Tuning a minibinder against a biotin carboxyl carrier protein

The target was the biotin carboxyl carrier protein of acetyl-CoA carboxylase from a Planctomycetota bacterium: MDEGGLTELHYAQGETEVRLSRQNKMPVVHSVAAPAAPVAAAAPPPDVVEDDNALYFTSPMVGTYYSKPNPESDSYVKVGDSVSGDDVICILEAMKVFNEIHAEFSGTIVEILVADGDTVEYGQNMFKYQA

The starting design was a minibinder of 65 residues: RRSGKISRAEFDRIAREIIDYFAAQGERYAAEPLELLAENAEDPDEGLEYFERNLRAFERAKRRQ

Predicted starting complex, target first:
């Protein structure tokens, strides 16, 4: 009864063989699994930049972003919060050293462009704010 | 272990040079975290890679400015 799907199975198997071989040789290593960046996570839905004097805070170092000093604490800042230059706004961790990052600006957080556990590089936008 | 790439002393020297470079650029804010990292780095090879990555990113960002 079931021809074992050979009518279509041979297509799948043919491609399967090629896939197995080609995947081993040229793994889509640079394609789907690592699409340049988790862009969807980085610039999600409301990239509503109303270029109205929006400013960006950039990372002062390479590290891993954390919004709070430990899992049990509240975040340093949230969207809509006003900060001053001396306020700590996040933690950047590298090599098990946790560095408190100060705002260095005064203004209101409009958008947080990174998420806990995200790696950031020097000069990468982390916060969008308005003075 | 041969550790391959660099000794701890070489790492300390290079890290210091990079930290001083950042300070000279007026990036004191970035230099202080790097000093702490250099003191606490356990693996010189990992530390060097981190500092080089940081320096490369810094220079890339400057070119964008």
């Amino acid at each position: 009864m079931d021809e074992g799907g050979l009518t279509e199975l041979h297509y799948a198997q043919g491609e399967t063989e090629v896939r197995l071989s080609r995947q081993n040789k040229m793994p889509v290593v640079h394609s789907v699994a690592a699409p340049a960046a988790p862009v969807a996570a980085a610039a999600p839905p409301p990239d509503v930049v109303e270029d109205d004097n929006a400013l960006y805070f950039t990372s002062p170092m390479v590290g891993t972003y954390y919004s709070k000093p430990n899992p049990e604490s509240d975040s340093y800042v949230k969207v809509g919060d006003s900060v001053s230059g001396d306020d700590v706004i996040c933690i950047l961790e590298a090599m098990k050293v946790f560095n408190e990052i100060h705002a260095e600006f005064s203004g209101t957080i409009v958008e947080i462009l990174v998420a806990d556990g995200d790696t950031v590089e020097y000069g990468q936008n982390m916060f969008k704010y308005q003075a | 272990r041969r550790s391959g790439k660099i000794s701890r002393a070489e790492f300390d020297r290079i890290a210091r040079e990079i930290i001083d470079y950042f300070a000279a650029q007026g990036e004191r804010y970035a230099a202080e975290p790097l000093e702490l990292l250099a003191e606490n780095a356990e693996d010189p090879d990992e530390g060097l890679e981190y500092f080089e990555r940081n320096l490369r990113a810094f220079e890339r960002a400057k070119r964008r400015q």

The binder laid its second and third helices across a largely nonpolar site, formed by the target's P60, M61 and V62 loop and by A94, M95 and V97. The target's E121 and Y122 added a negative charge and an aromatic ring. All structures and effects described here were computed, and none was confirmed by experiment.

The first mutant was L36->Q/L37->R. Both binder leucines had rested on target V97, and L37 also reached A94 and M95. This variant showed reduced predicted binding and was set aside. It had no reliable docked position, but polar side chains were probably a poor match for that greasy patch.

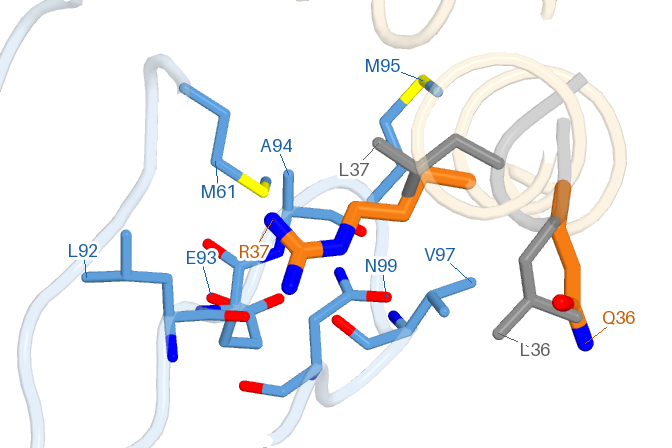
L36->Q/L37->R overlaid on the earlier pose near target A94, M95 and V97, with old side chains gray, new ones orange and target residues blue. In every panel, a dashed line is a polar contact in that particular model; the text follows the consensus of the predictions, so the two can differ.

Next came Y29->R/L36->R. Binder Y29 had touched target P60 and hydrogen bonded to the H102 backbone, while L36 lay on V97. With these mutations, the binder was predicted to grip far better, and it became the best design so far. R29 kept the P60 contact and hydrogen bonded to the side chain and backbone of target T58, while R36 only grazed F98 and N99. The new bonds may have helped, though either arginine could have been responsible.

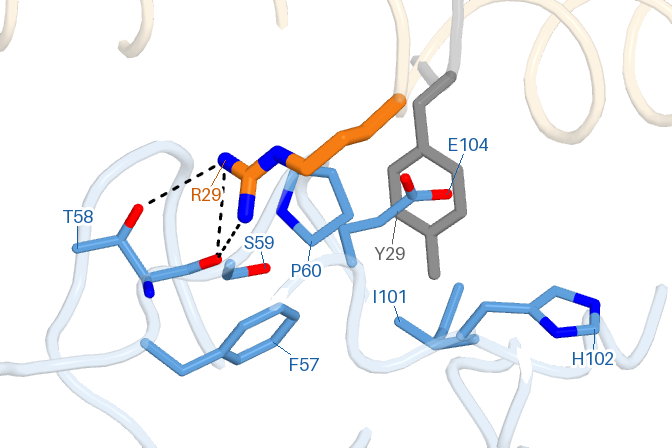
Y29->R beside target T58, P60 and H102.

P33->H/A41->I replaced a proline lying against target M61 and N99 and an alanine against M95. Introduced into the best design so far, the pair produced a loss in predicted binding. H33 touched P60 and M61 but not N99, and I41 hardly reached M95, suggesting that the extra bulk fitted less snugly.

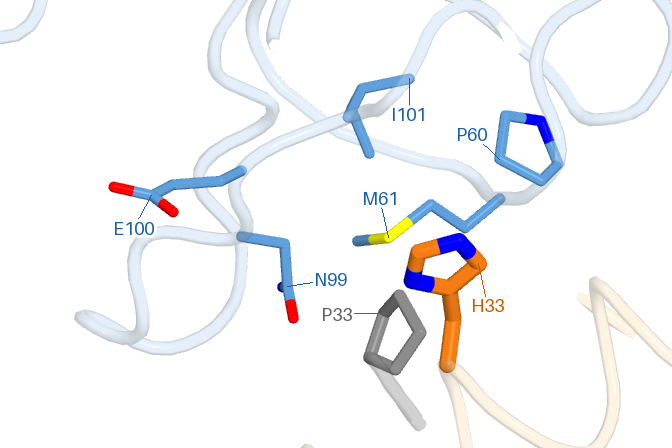
P33->H beside target P60, M61 and N99.

A41->F/Y50->R changed the same alanine along with binder Y50, which had nestled against target V62, A94 and M95 and hydrogen bonded to the V62 backbone. The variant showed greatly reduced predicted binding and could not be placed with confidence. Arginine likely made a poor substitute for a ring on this nonpolar surface, although the bulky F41 may also have interfered.

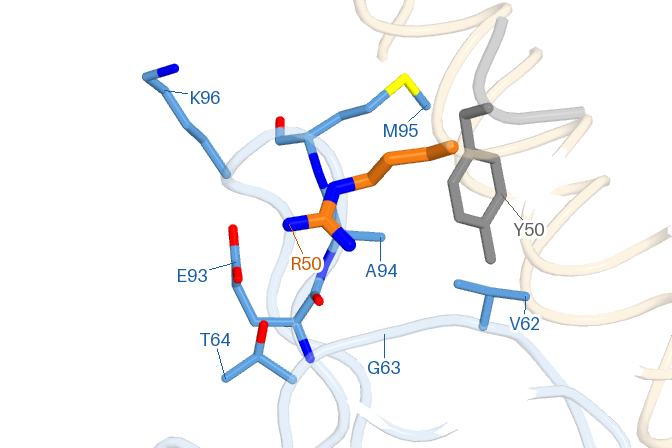
Y50->R overlaid on the earlier pose near target V62, A94 and M95.

A30->E/E46->L altered binder residues that only brushed target P60 and M95, respectively. With this pair, the modelled grip was far worse. No dependable pose emerged, and such light original contacts do not explain so large a loss.

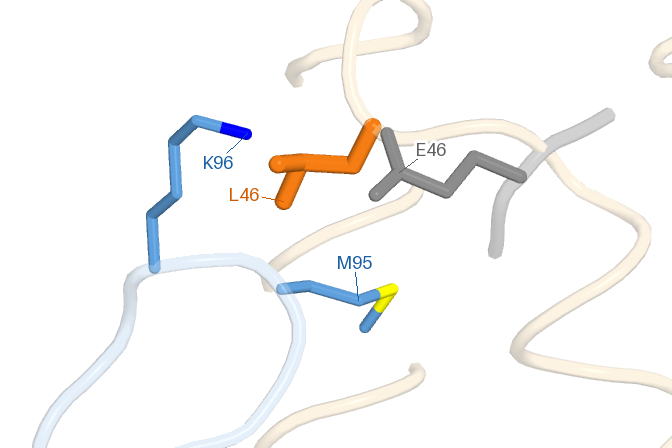
E46->L overlaid on the earlier pose near target M95 and K96.

P33->Y/A57->V enlarged the proline on target M61 and N99 and an alanine on target Y122. The mutations produced a loss in computed binding. Y33 added contacts with P60 and I101, and V57 stayed on Y122. However, binder R29 traded its T58 bonds for a salt bridge to target E104, and binder F22 left Y122. The rearrangement may have cost more than the larger side chains supplied.

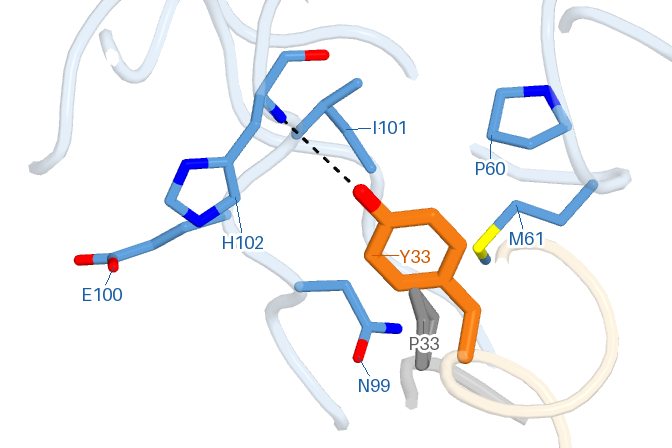
P33->Y among target P60, M61, N99 and I101.

In L37->K/Y50->L, the old leucine had touched target M61, A94, M95 and V97, and the tyrosine had touched V62, A94 and M95. This mutant showed much weaker predicted binding, with no trustworthy placement. Plausible causes were a charge on the hydrophobic patch and the removal of the tyrosine's ring and backbone hydrogen bond.

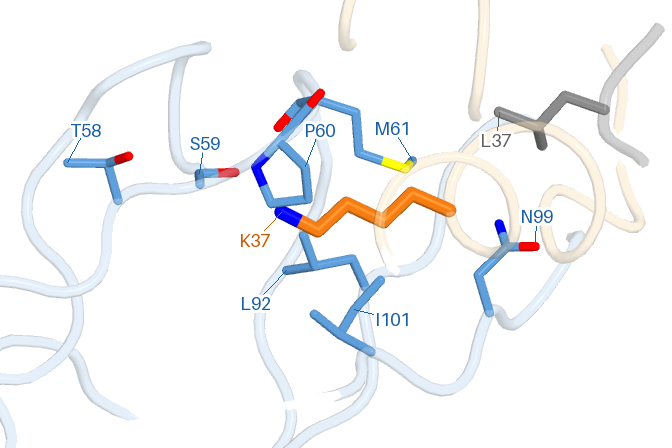
L37->K overlaid on the earlier pose, with target M61, L92 and N99.

P33->D/E46->Q swapped the proline against target M61 and N99 and the glutamate at the fringe of target M95. With both in place, the binder was expected to grip far worse. Its position was uncertain, but aspartate may have been costly to strip of water beside a methionine.

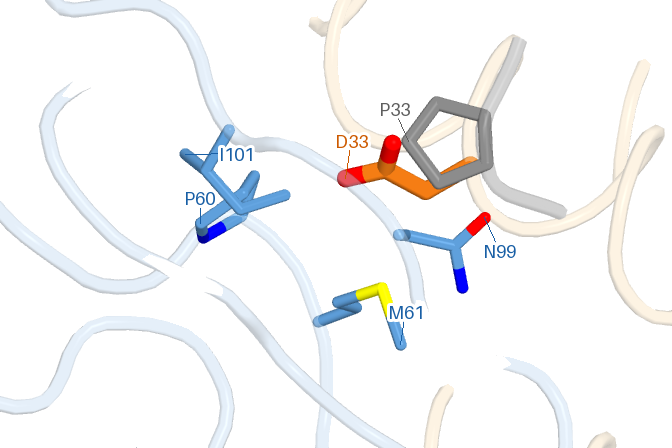
P33->D overlaid on the earlier pose near target P60, M61 and N99.

E27->M/G47->H changed a loop glutamate that leaned on and hydrogen bonded to target Y122, plus a glycine that skimmed target M95. Together they produced a large loss in predicted binding and left no clear docking arrangement. Methionine could not have made the same bond, and histidine may have crowded the space left by glycine.

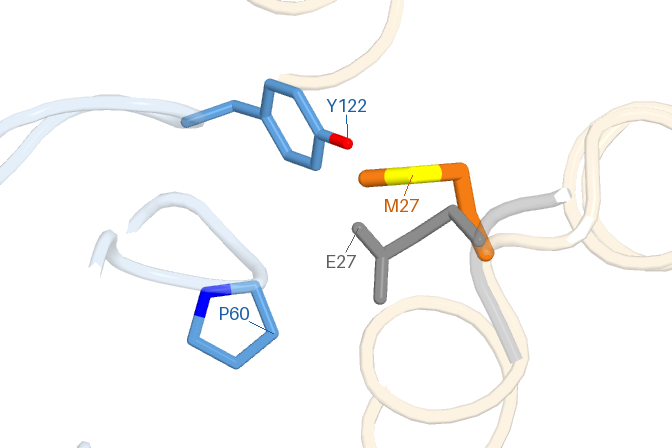
E27->M overlaid on the earlier pose near target P60 and Y122.

G47->Q/A57->K lengthened the glycine near target M95 and the alanine on target Y122. The variant showed sharply reduced binding in the prediction. Q47 settled on M95, and K57 formed a salt bridge with E121 while still touching Y122. Meanwhile, binder E27, L37 and A41 lost their packing on target Y122, M61 and M95, respectively. The longer side chains perhaps propped the surfaces apart.

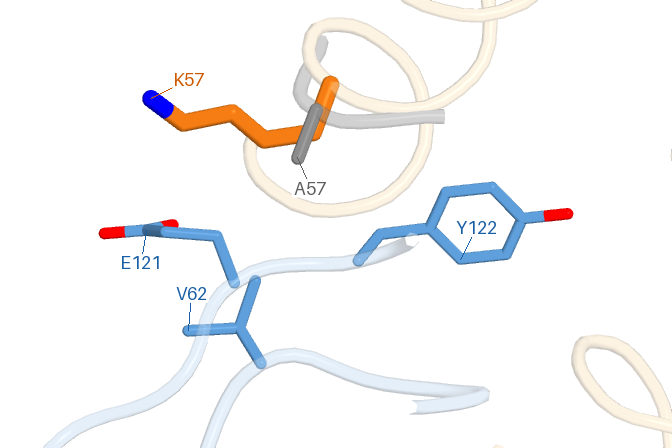
A57->K beside target V62, E121 and Y122.

I14->E/P33->L paired a first-helix residue that had no lasting target contact with the proline on target M61 and N99. This binder was predicted to grip about the same and was not kept. L33 added target P60 and I101, while binder R29 again exchanged its T58 bonds for a salt bridge to E104. Gains and losses may have cancelled.

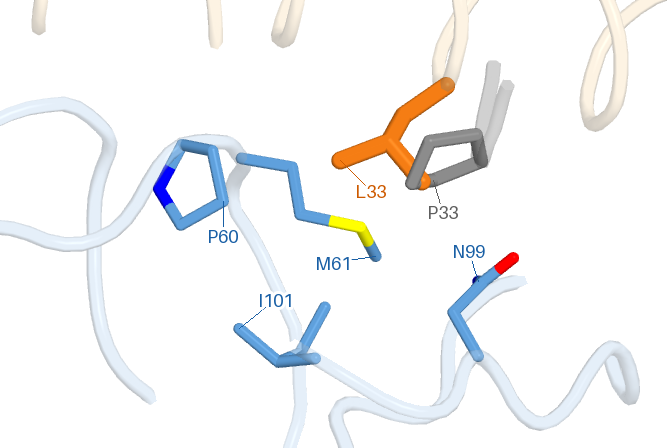
P33->L among target P60, M61, N99 and I101.

R29->Y/Y50->F replaced the arginine bonded to target T58 and the tyrosine bonded to the target's V62 backbone. Introduced into the best design so far, they produced a steep loss in modelled binding, without a reliable pose. Phenylalanine lacks only tyrosine's hydroxyl, which points to the V62 bond as important, though the change at 29 could have contributed.

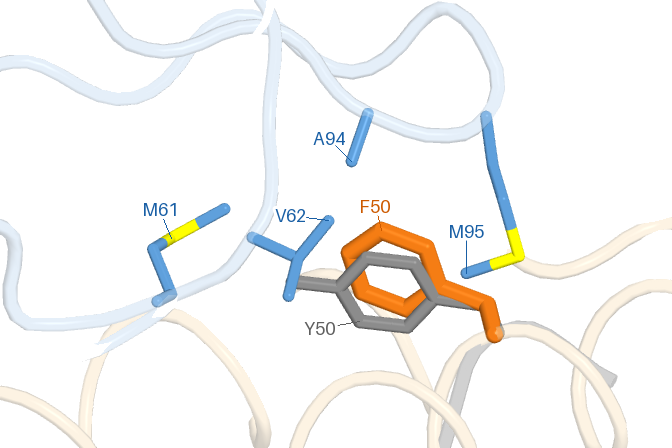
Y50->F overlaid on the earlier pose near target V62, A94 and M95.

P33->Q/N54->Q changed the proline on target M61 and N99 and an asparagine that touched M61 and V62 and bonded to the V62 backbone. The mutant showed reduced predicted binding. Q54 bonded to the backbone of both P60 and V62, but Q33 touched only M61. Binder R29 swapped its T58 bonds for E104, and binder L37 lost M61. Accommodating the longer amide at 54 may have shifted the interface.

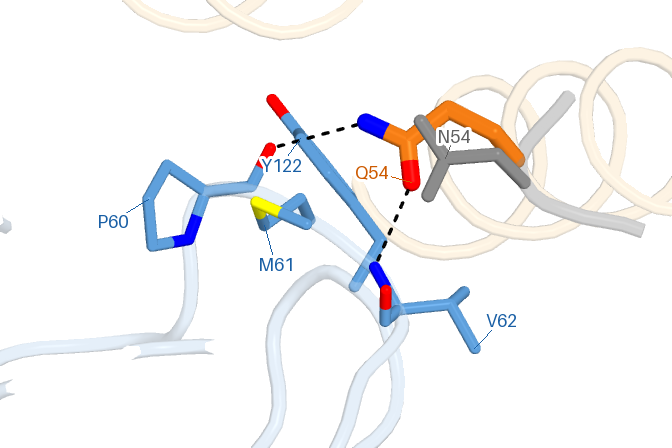
N54->Q beside target P60, M61, V62 and Y122.

R29->Q/E46->I removed the arginine on target T58 and P60 and the glutamate grazing target M95. With these mutations, the computed grip was worse. Q29 touched F57, P60 and E104 and bonded to the H102 backbone, and I46 rested on M95. Those contacts apparently did not make up for the missing T58 bonds or the lost glutamate.

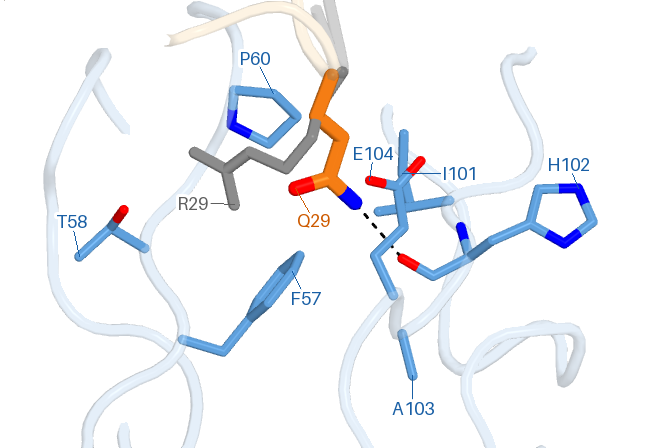
R29->Q beside target F57, T58, P60, H102 and E104.

R29->Y/P33->Q combined changes at the arginine on target T58 and P60 and the proline on target M61 and N99. They produced essentially no net change in predicted binding, so the best design so far stood. Y29 touched P60 and E104 and bonded to the H102 backbone, while Q33 touched P60 and I101 and bonded to N99. This looked like an alternative network of similar value, implying that the T58 bonds were replaceable.

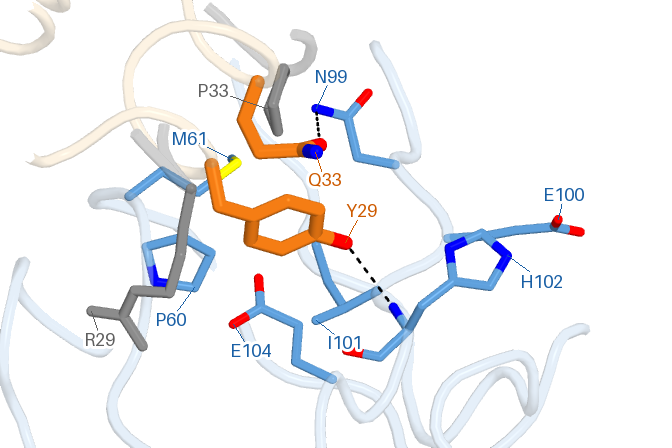
R29->Y/P33->Q near target P60, N99 and H102, with the old binder overlaid on the new pose.

L37->V/R64->A shortened the leucine on target M61, A94, M95 and V97 and an arginine with no persistent target contact. The variant showed improved predicted binding and became the best design so far. V37 kept M95 and V97, binder L34 gained a contact with M61, and binder A41 lost M95. A smaller but still nonpolar residue may have let the helix seat better, although the effect of A64 was not separated.

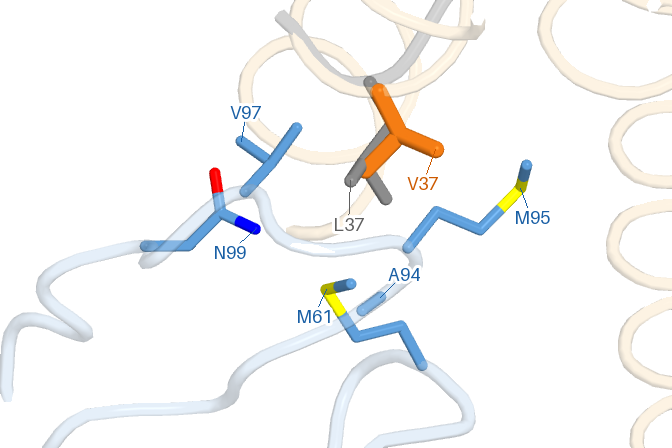
L37->V beside target M61, A94, M95 and V97.

On that new background, R29->Y/E46->A replaced the arginine contacting target T58, P60 and E104 and the glutamate at the edge of target M95. The binder was predicted to grip far worse and had no well-defined pose. Tyrosine at 29 may have needed Q33 as a partner. Every mutant that altered E46 had also fared worse, so that glutamate may have mattered more than its contacts suggested.

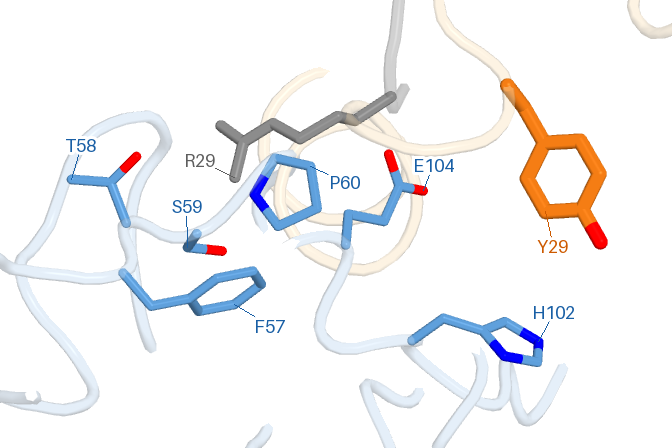
R29->Y overlaid on the earlier pose near target T58, P60 and E104.

R2->F/D12->L replaced charged residues in the binder's opening loop and first helix, neither in steady contact with the target. The pair produced a gain in predicted binding and was kept. The new residues made no lasting target contact either, so the interface offers no explanation.

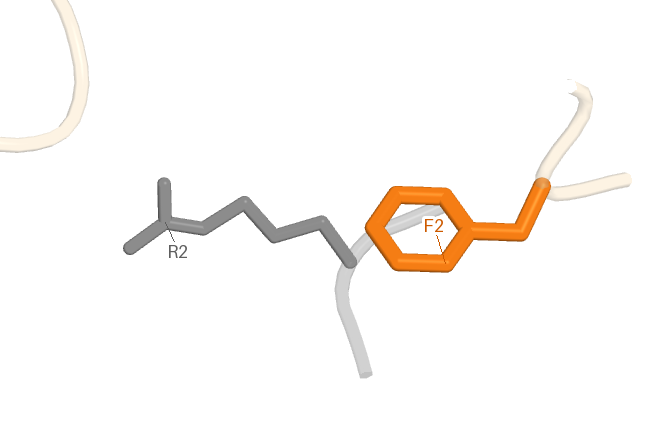
R2->F with the old binder overlaid on the new pose and no target residue close enough to draw.

That mutant was the best design overall, carrying R2->F/D12->L/Y29->R/L36->R/L37->V/R64->A. It had a confidently modelled interface and far better predicted binding than the start. Its sequence was: RFSGKISRAEFLRIAREIIDYFAAQGERRAAEPLERVAENAEDPDEGLEYFERNLRAFERAKRAQ

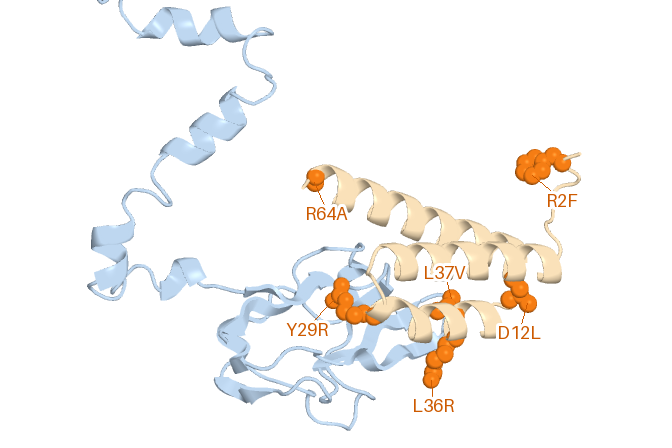
The final complex, with the target pale blue, the binder pale orange and side chains that differ from the start as orange spheres.

Against this target, the predictions favored a nonpolar center ringed by hydrogen bonds. At the center, they favored a compact hydrophobic residue at binder position 37 against target M95 and V97, with binder L34 on M61. They also favored tyrosine at 50, its ring on target V62, A94 and M95, and a short amide at 54, with both side chains bonding to the V62 backbone.

Around the rim, the preferred design bonded binder E27 to target Y122, R29 to target T58 and R36 to target N99. Binder F58 and A61 also covered Y122, and binder R53 paired with target E121. No mutant that replaced the binder's P33 came out ahead, although leucine was tolerated there, as was glutamine alongside tyrosine at 29.

The predictions disfavored mutants that put a charge at binder position 30, 33 or 37, replaced E27, E46 or Y50, or enlarged the small residues at 41, 47 and 57. Because the mutations came in pairs, each of these warnings is an inference. Added contacts often came with losses elsewhere, so a new side chain is best judged by what happens across the whole modelled interface.